Tuning an antibody Fv against a bacterial virulence factor domain

A tyrosine on a short helical stretch stands out in this binding site, with small glycine and alanine residues nearby and a neighbouring sheet that carries both greasy and positively charged side chains. The target is a virulence factor domain-containing protein from Gammaproteobacteria, possibly a single domain of it. All structures and binding changes described here are computational predictions, not observations.

Target: MAKVKIRYWKNIPVSVHVTGETDKANVQLPKIYMVTVDAVATKTGLTGAGDYVAGFRAESIERDGEAQAIASAVIDELKEKYPPTWLREQRMLAGISAEIESRIEAESQ

Starting Fv: VH: QVQLVQSGAEVKKPGASVKVSCKASGYTFDGSALNWVRQAPGQGLEWIGWILIEFEIEKYNEKFKGRVTMTRDTSISTAYMELSRLRSDDTAVYYCATYVKGRSFVPEYWGQGTLVTVSS VL: DIQMTQSPSSLSASVGDRVTITCKASQNVYEKLAWFQQKPGKAPKALIYSASKLVSGVPSRFSGSGSGTDFTLTISSLQPEDFATYYCQQNWGLTTTFGQGTKLEIK

Structure prediction before any mutation:
């Protein structure tokens, strides 16, 4: 059994860390996830201060298999659960403007 | 007691790189954000960047993007800052400073500083 | 980037004086402002956080006030050990900025 740590800022996933018995893996979600975190944090005033840092948390699950394969599978599951359209909804709910959306799209490419 | 101990002074030539270390003790290293700040002779404080240790999330002063890399090794409670393509105006004392989780988000604890001299 | 401008750049004062140093931000940083003291050859020491809250162990003669863009550090009765350079720092943004510093000299 490998321990899988899924890292979030609030409800937005950012990375997966897997600790197996003999191997480890650390895989980031696509850049759009962290770009969304920073955009939302900035817009809602959860910046530089303890609030931004305090938003980072982790959840643990267990899986069988090799660490890299587990990490890749969990990343794919998170991308399906939290697709780009969901990320845009998070930005829209935070009040991100159309101008900023254009910059986010360019930065994420 | 919280303590940050930095590596010793360095003398470098223009174009080289320098890597400064900062060893932490007396607190939970993983639960902190560690800042790097420099001060040129006779000048004020200039923030370089911070790293959130547990998550390896980094933010940099735009002035240094492309030349600075911050890393850490949690197994030895040590953070590193590497500055590349050094210039004479990079001559400064480099400080590490930490914010400890569950306290104010202000770098309350500072290392002793590391003098980096860049001269031809 | 958020720029922080301190005034004055330097001042001279006598022991017992009330000293006031100001810091102005180029945009709203709310209460996310800290003050630091630095003596020659030493690392900075945190004095004030969140604009007005005293760091543990800092003497009560130090106080901070302000919000938004205008902030003040006050030393109510200057002591010989307060001879130092003082810096403000904003930590509102994902990146932080120091003011240029105010050198306090004993007259």
């Amino acid at each position: 059994m490998a321990k899988v740590k899924i890292r979030y800022w609030k409800n937005i996933p950012v990375s997966v860390h897997v600790t197996g018995e003999t191997d480890k893996a650390n895989v980031q979600l696509p850049k759009i996830y962290m770009v969304t975190v920073d955009a939302v944090a900035t817009k809602t005033g959860l910046t530089g201060a303890g609030d931004y840092v305090a938003g980072f948390r982790a959840e643990s699950i267990e899986r069988d298999g090799e660490a890299q394969a587990i990490a890749s599978a969990v990343i794919d599951e998170l991308k399906e659960k939290y697709p780009p359209t969901w990320l845009r909804e998070q930005r829209m709910l935070a009040g991100i403007s159309a101008e900023i959306e254009s910059r986010i799209e360019a930065e994420s490419q | 007691q919280v303590q940050l101990v930095q590596s010793g002074a360095e003398v470098k030539k223009p174009g080289a790189s320098v890597k400064v270390s900062c060893k932490a003790s007396g607190y939970t290293f993983d639960g902190s954000a560690l800042n790097w700040v420099r001060q040129a002779p006779g000048q004020g404080l200039e923030w370089i960047g911070w790293i959130l240790i547990e998550f390896e999330i980094e933010k940099y002063n735009e002035k240094f993007k492309g030349r600075v890399t911050m890393t850490r090794d949690t197994s030895i409670s040590t953070a590193y800052m590497e500055l590349s393509r050094l210039r004479s105006d990079d001559t400064a004392v480099y400080y590490c400073a930490t914010y400890v989780k569950g306290r104010s988000f202000v770098p309350e604890y500072w290392g002793q500083g590391t003098l980096v001299t860049v001269s031809s | 980037d958020i720029q922080m401008t301190q005034s004055p750049s330097s001042l001279s004062a006598s022991v017992g004086d009330r000293v006031t140093i100001t810091c102005k931000a180029s945009q709203n940083v709310y209460e996310k402002l800290a003050w630091f003291q630095q003596k020659p050859g030493k690392a900075p020491k945190a004095l004030i956080y969140s604009a007005s809250k005293l760091v543990s162990g800092v003497p009560s003669r130090f106080s901070g006030s302000g919000s938004g863009t205008d902030f003040t550090l006050t030393i109510s009765s200057l002591q010989p050990e307060d001879f130092a350079t003082y810096y403000c720092q904003q930590n509102w943004g994902l990146t932080t900025t120091f003011g240029q510093g105010t050198k306090l000299e004993i007259k």

Numbering is sequential along each chain, with no antibody scheme applied. At the start, the heavy-chain CDR-H2 loop supplies much of the interface: its W50, L52, F55 and I57 cover target Y52, V53, F56 and M34, while its E54 and K59 form salt bridges with target K5 and D38. CDR-H3 rests on target G50 and V53, and the light-chain CDR-L3 meets the target's loop from G45 to G48.

Round 1. By the model's reckoning, the heavy-chain F55W+F105L variant is a weaker binder than the starting design. In CDR-H2, W55 keeps the phenylalanine's contacts with target R7, F56 and R57, reaches A58 and adds a backbone hydrogen bond to R7. In CDR-H3, L105 only grazes target G50, where the ring used to lie. Light-chain K32 gains a hydrogen bond to the target T47 backbone, but the heavy-chain E54 salt bridge and the backbone bond from light-chain G93 to target G48 disappear. These losses may outweigh the gains.

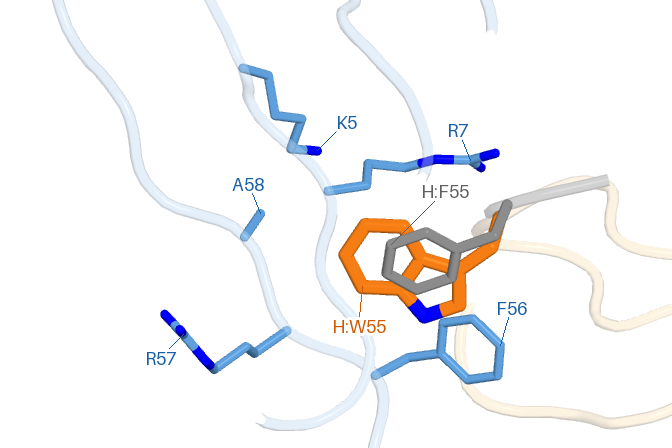
Heavy-chain F55W near target K5, R7, F56, R57 and A58, with the old side chain gray, the new one orange and target residues blue. These views use one predicted model apiece and draw its polar contacts as dashes; only those that persist from model to model count as bonds in the text.

Round 2. Owing to heavy-chain F105L alone, the predicted complex weakens sharply, and the model cannot place the binder reliably. Glycine has no side chain, so target G50 offers a flat patch that a ring may cover better than a branched leucine in this pose. Why the loss is milder alongside F55W is unclear.

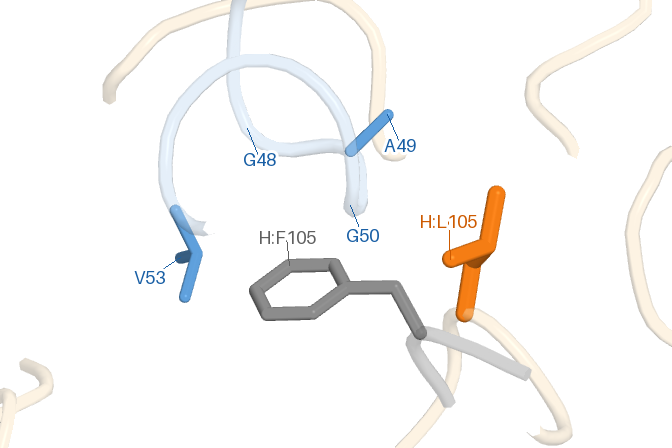
Heavy-chain F105L, laid onto the earlier design's pose, near target G48, A49, G50 and V53.

Round 3. Binding is next computed for light-chain G93Q, and the result is a large loss, with no dependable pose. G93 in CDR-L3 bonds backbone to backbone with target G48. Such a close approach may need glycine's small size or flexibility, both of which glutamine lacks.

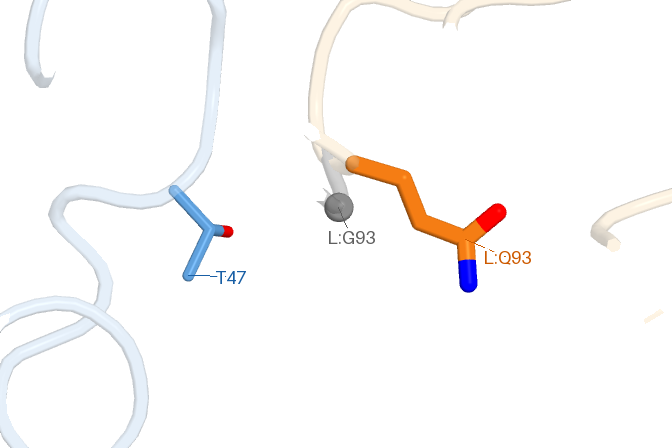
Light-chain G93Q beside target T47.

Round 4. The likely effect of heavy-chain F105Y is that predicted binding gets weaker. Tyrosine lies against target G50 just as phenylalanine does, and its hydroxyl gains no hydrogen bond to the target. The contacts leave this loss unexplained.

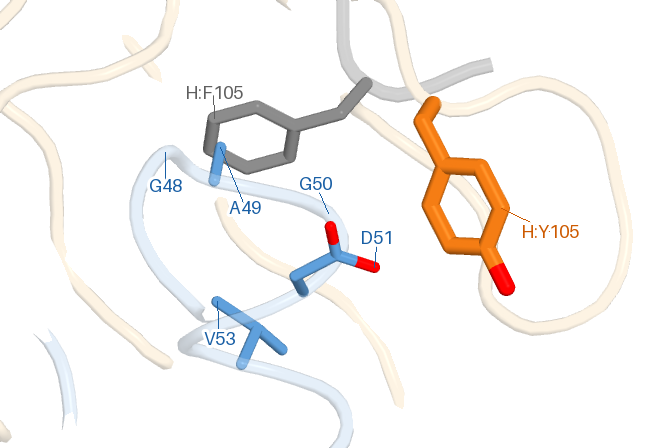
Heavy-chain F105Y near target G48, A49, G50, D51 and V53.

Round 5. Consider heavy-chain E54M plus light-chain K32E, which greatly worsens predicted binding and leaves the pose uncertain. Methionine cannot keep the salt bridge from E54 to target K5. In CDR-L1, K32 lightly touches target D51, so a glutamate there would bring two acids together. Either change could be responsible.

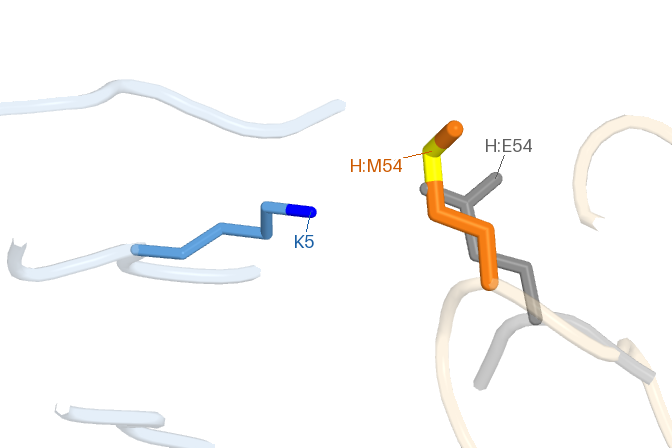
Heavy-chain E54M beside target K5.

Round 6. Where heavy-chain F105I plus light-chain G93Y is made, predicted affinity falls steeply, and no trustworthy complex emerges. Isoleucine replaces the ring over target G50, and a bulky tyrosine replaces the glycine bonded to target G48. Both echo earlier losses, though their shares cannot be separated.

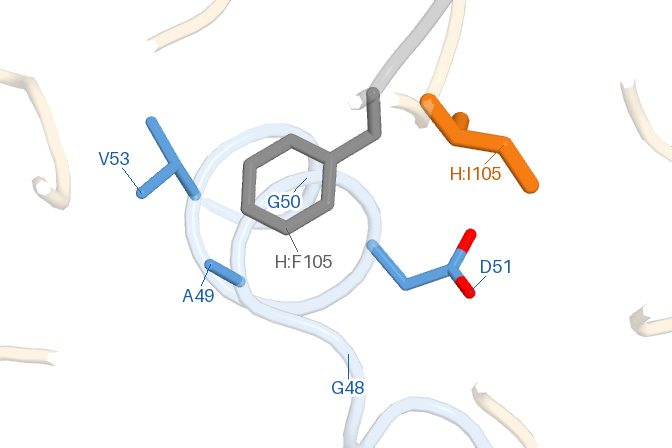
Heavy-chain F105I near target G48, A49, G50, D51 and V53.

Round 7. The model rates heavy-chain L52I+Y99R a far weaker binder than the starting design and settles on no firm pose. L52 in CDR-H2 nestles against target V53 and F56, and Y99 in CDR-H3 also leans on V53. Isoleucine branches closer to the backbone and arginine brings charge to a nonpolar patch, so either might spoil the fit.

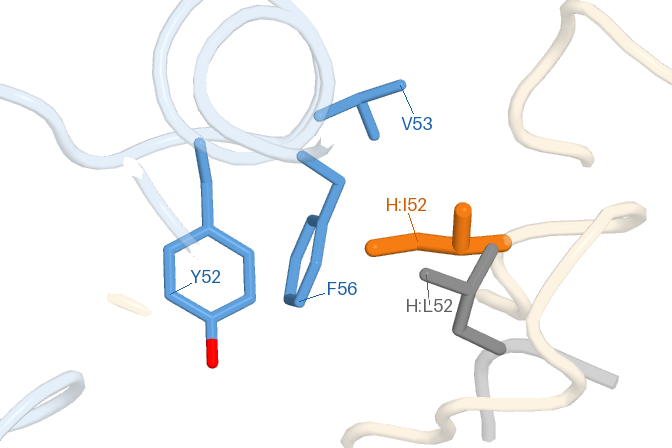
Heavy-chain L52I near target Y52, V53 and F56.

Round 8. With heavy-chain K59N, the modelled complex weakens. The lysine pairs with target D38 and lies along target Y52, whereas the short, neutral asparagine holds no lasting contact. The binder shifts, gaining contacts through heavy-chain F55 and light-chain W92 but losing links to target K5, M34 and T47. Lysine's reach and charge probably help anchor this edge.

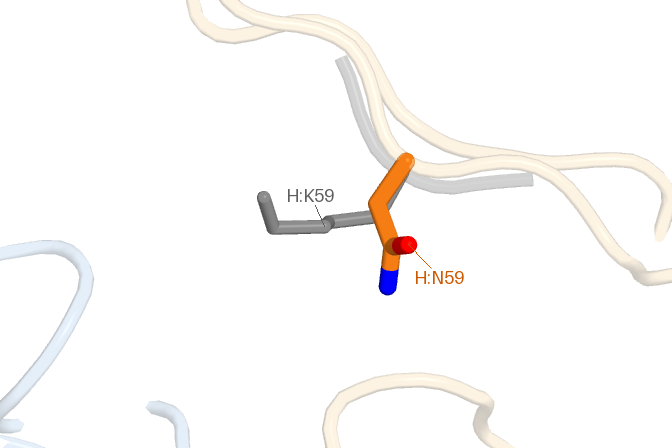
Heavy-chain K59N, with the old binder laid onto the new pose and no target residue close enough to draw.

Round 9. Heavy-chain I57T is examined for predicted binding, and the result is a large loss, with the binder's placement unresolved. I57 in CDR-H2 sits against target M34 and F56. Threonine is also branched but is smaller and polar, which suggests that this patch needs hydrocarbon bulk.

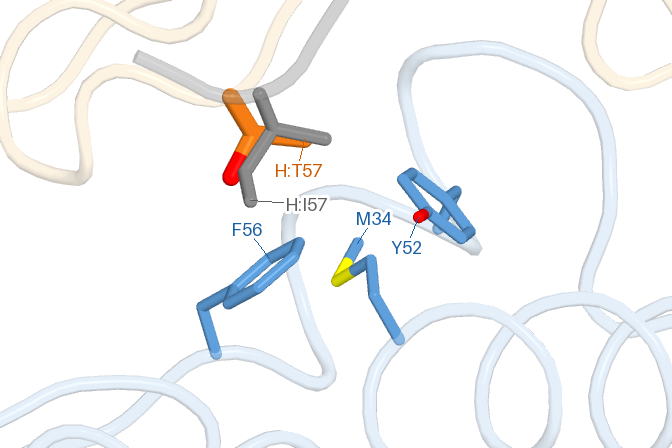
Heavy-chain I57T near target M34, Y52 and F56.

Round 10. The likely effect of heavy-chain F105S plus light-chain L94N is that predicted binding gets stronger, and the pair is carried forward. S105 only brushes target G50 and D51. In CDR-L3, N94 trades leucine's packing on target D38, T47 and Y52 for a backbone hydrogen bond to T47. The pose shifts: heavy-chain W50 gains target G48 and A49, heavy-chain L52 moves from target V53 to Y52, and heavy-chain E54 and F55 leave target K5 and R7, respectively. The gain may come from this reseating, though neither mutation can be credited alone. A ring at heavy-chain 105 is evidently dispensable in the new arrangement.

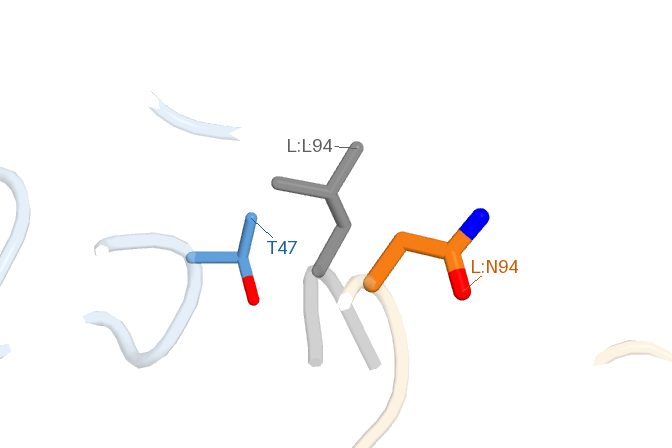
Light-chain L94N beside target T47, with the old binder laid onto the new pose.

Round 11. Consider heavy-chain G31R+N35S in CDR-H1, which leaves predicted binding about level with the best design so far and is not kept. G31 scarcely reaches target R7 and V53, while R31 lies against R7 at the price of bringing like charges together. Position 35 just skims target A49 before and after, and heavy-chain E54 loses a hydrogen bond to target H17. Added packing and these costs may cancel.

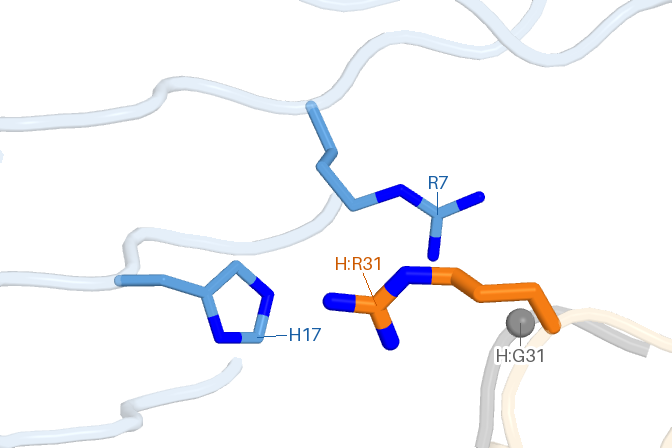
Heavy-chain G31R near target R7 and H17.

Round 12. Where heavy-chain S32L+E54T is made, computed affinity drops sharply, and the pose becomes unreliable. Since the reseating, E54 forms a salt bridge with target R7, hydrogen bonds with S15 and H17, and a backbone bond with Q28. Threonine lacks the charge and reach to sustain this network. Leucine could also crowd CDR-H1, where S32 only grazes target V53.

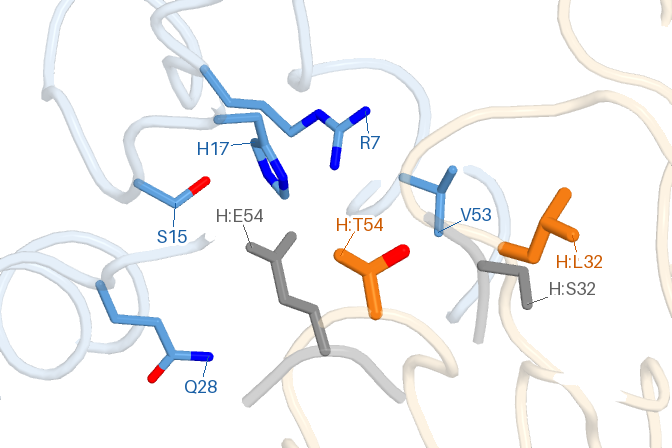
Heavy-chain S32L+E54T near target R7, S15, H17, Q28 and V53.

Round 13. By the model's reckoning, heavy-chain F55R is a much weaker binder than the best design so far, with no convincing pose. F55 now lies among target V14, S15, Q28, M34 and F56. Arginine would put a charge into that largely nonpolar setting, probably at a high cost in lost hydration.

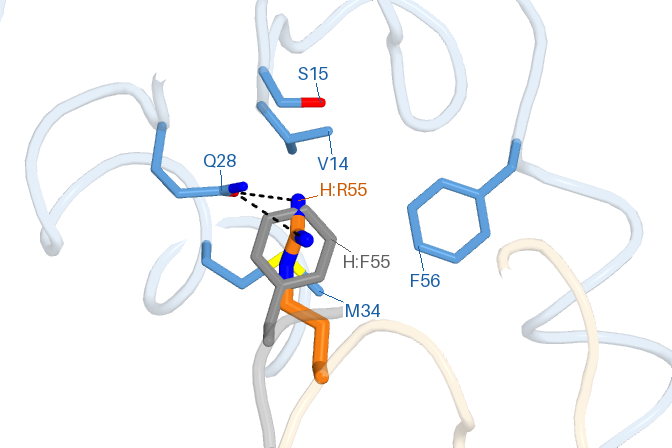
Heavy-chain F55R near target V14, S15, Q28, M34 and F56.

Round 14. Owing to heavy-chain K101E, the predicted complex strengthens, and the mutation is kept. K101 in CDR-H3 sits close to target R7, positive beside positive. The glutamate makes only a glancing contact with target V53, so relief of repulsion is the likeliest explanation.

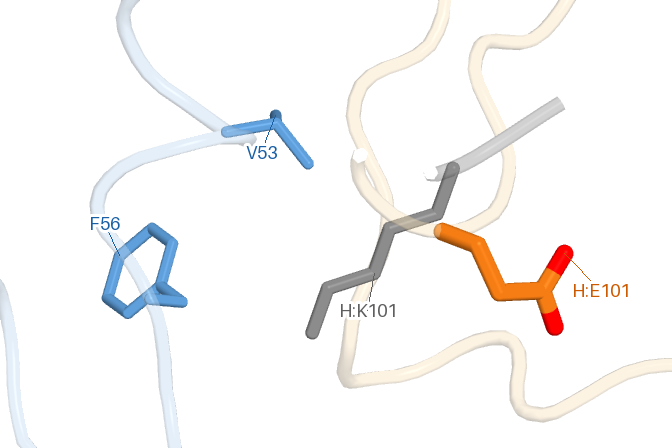
Heavy-chain K101E near target V53 and F56.

Round 15. Binding is computed for heavy-chain L52Y, and the result is a large loss relative to the best design so far. Leucine rests on target Y52 and F56. The tyrosine keeps F56, swaps target Y52 for V53 and hydrogen bonds to target R7, while heavy-chain F55 and light-chain N91 gain contacts. These contacts do not account for the loss, although the larger ring may fit poorly.

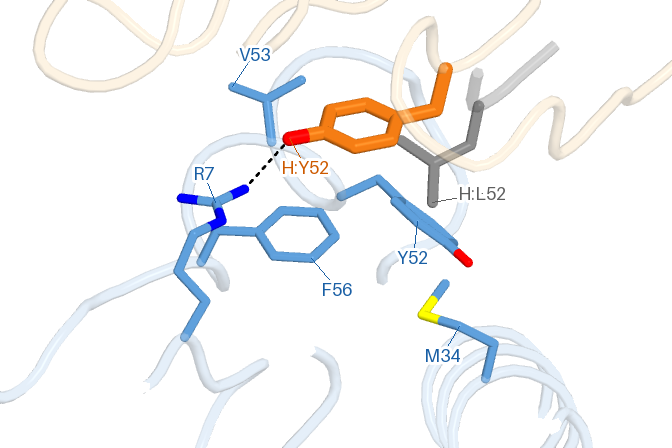
Heavy-chain L52Y near target R7, M34, Y52, V53 and F56.

Round 16. The expected effect of heavy-chain G31F plus light-chain N91E is stronger binding, and both are carried forward. F31 covers target R7 and H17, adding surface without the charge that arginine brought there. In CDR-L3, N91 hardly reaches target G48, but the longer E91 lies along G48 and A49 and accepts a hydrogen bond from the G50 backbone. Heavy-chain E101 now meets target F56, and light-chain G93 regains its bond to target G48. Either mutation, or both, may drive the gain.

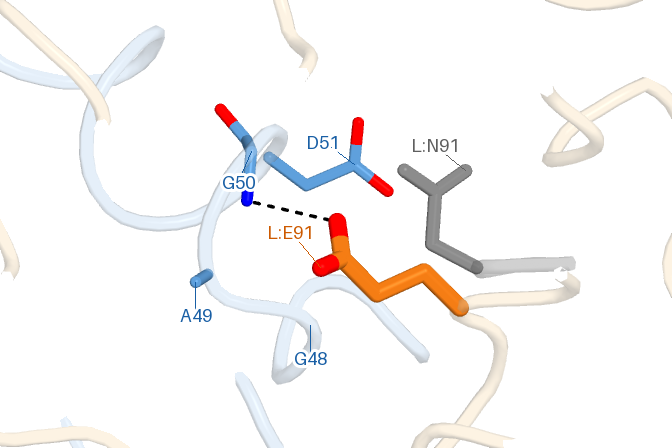
Light-chain N91E near target G48, A49, G50 and D51.

Round 17. Consider heavy-chain L52Y plus light-chain E91D, which worsens predicted binding relative to the best design so far. The tyrosine retains target Y52 and F56, adds V53 and again bonds to R7. The shorter D91 gives up packing on target A49 but hydrogen bonds to the backbone of both A49 and G50. Heavy-chain K59 loses its salt bridge with target D38. Round 15 makes the tyrosine a suspect, while the aspartate's own effect is unknown.

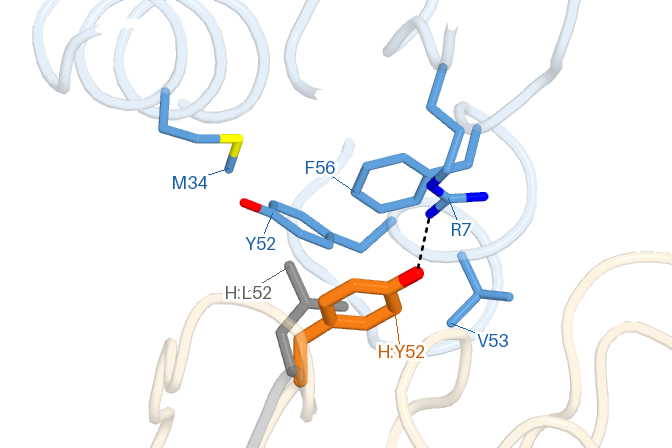
Heavy-chain L52Y near target R7, M34, Y52, V53 and F56.

The best design overall comes from round 16 and is predicted to bind far better than the start, with a confidently modelled interface. It carries heavy-chain G31F+K101E+F105S and light-chain N91E+L94N.

Final Fv: VH: QVQLVQSGAEVKKPGASVKVSCKASGYTFDFSALNWVRQAPGQGLEWIGWILIEFEIEKYNEKFKGRVTMTRDTSISTAYMELSRLRSDDTAVYYCATYVEGRSSVPEYWGQGTLVTVSS VL: DIQMTQSPSSLSASVGDRVTITCKASQNVYEKLAWFQQKPGKAPKALIYSASKLVSGVPSRFSGSGSGTDFTLTISSLQPEDFATYYCQQEWGNTTTFGQGTKLEIK

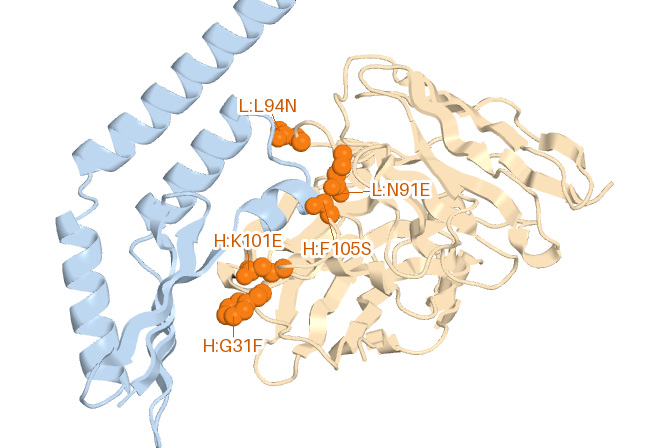
The whole final complex, with the target pale blue, the binder pale orange and side chains that differ from the start as orange spheres.

The predictions favor a nonpolar centre over target Y52, F56 and M34, supplied by heavy-chain W50, L52, F55 and I57. They disfavor tyrosine at heavy-chain 52, even with its extra hydrogen bond, as well as arginine at 55 and threonine at 57.

Around that centre they favor complementary charges. In the final model, target R7 pairs with heavy-chain E54 and E101 and is covered by the neutral ring of heavy-chain F31, so a lysine at heavy-chain 101 is best avoided. Target D38 suits the long, positive heavy-chain K59, and target D51 pairs with light-chain K32.

Along target T47 to G50, the predictions favor close approach and hydrogen bonds to the backbone, with glycine kept at light-chain 93, glutamate at 91 and asparagine at 94. Heavy-chain Y99 and a small residue at 105 border this stretch, although S105 and light-chain N94 are supported only as a pair.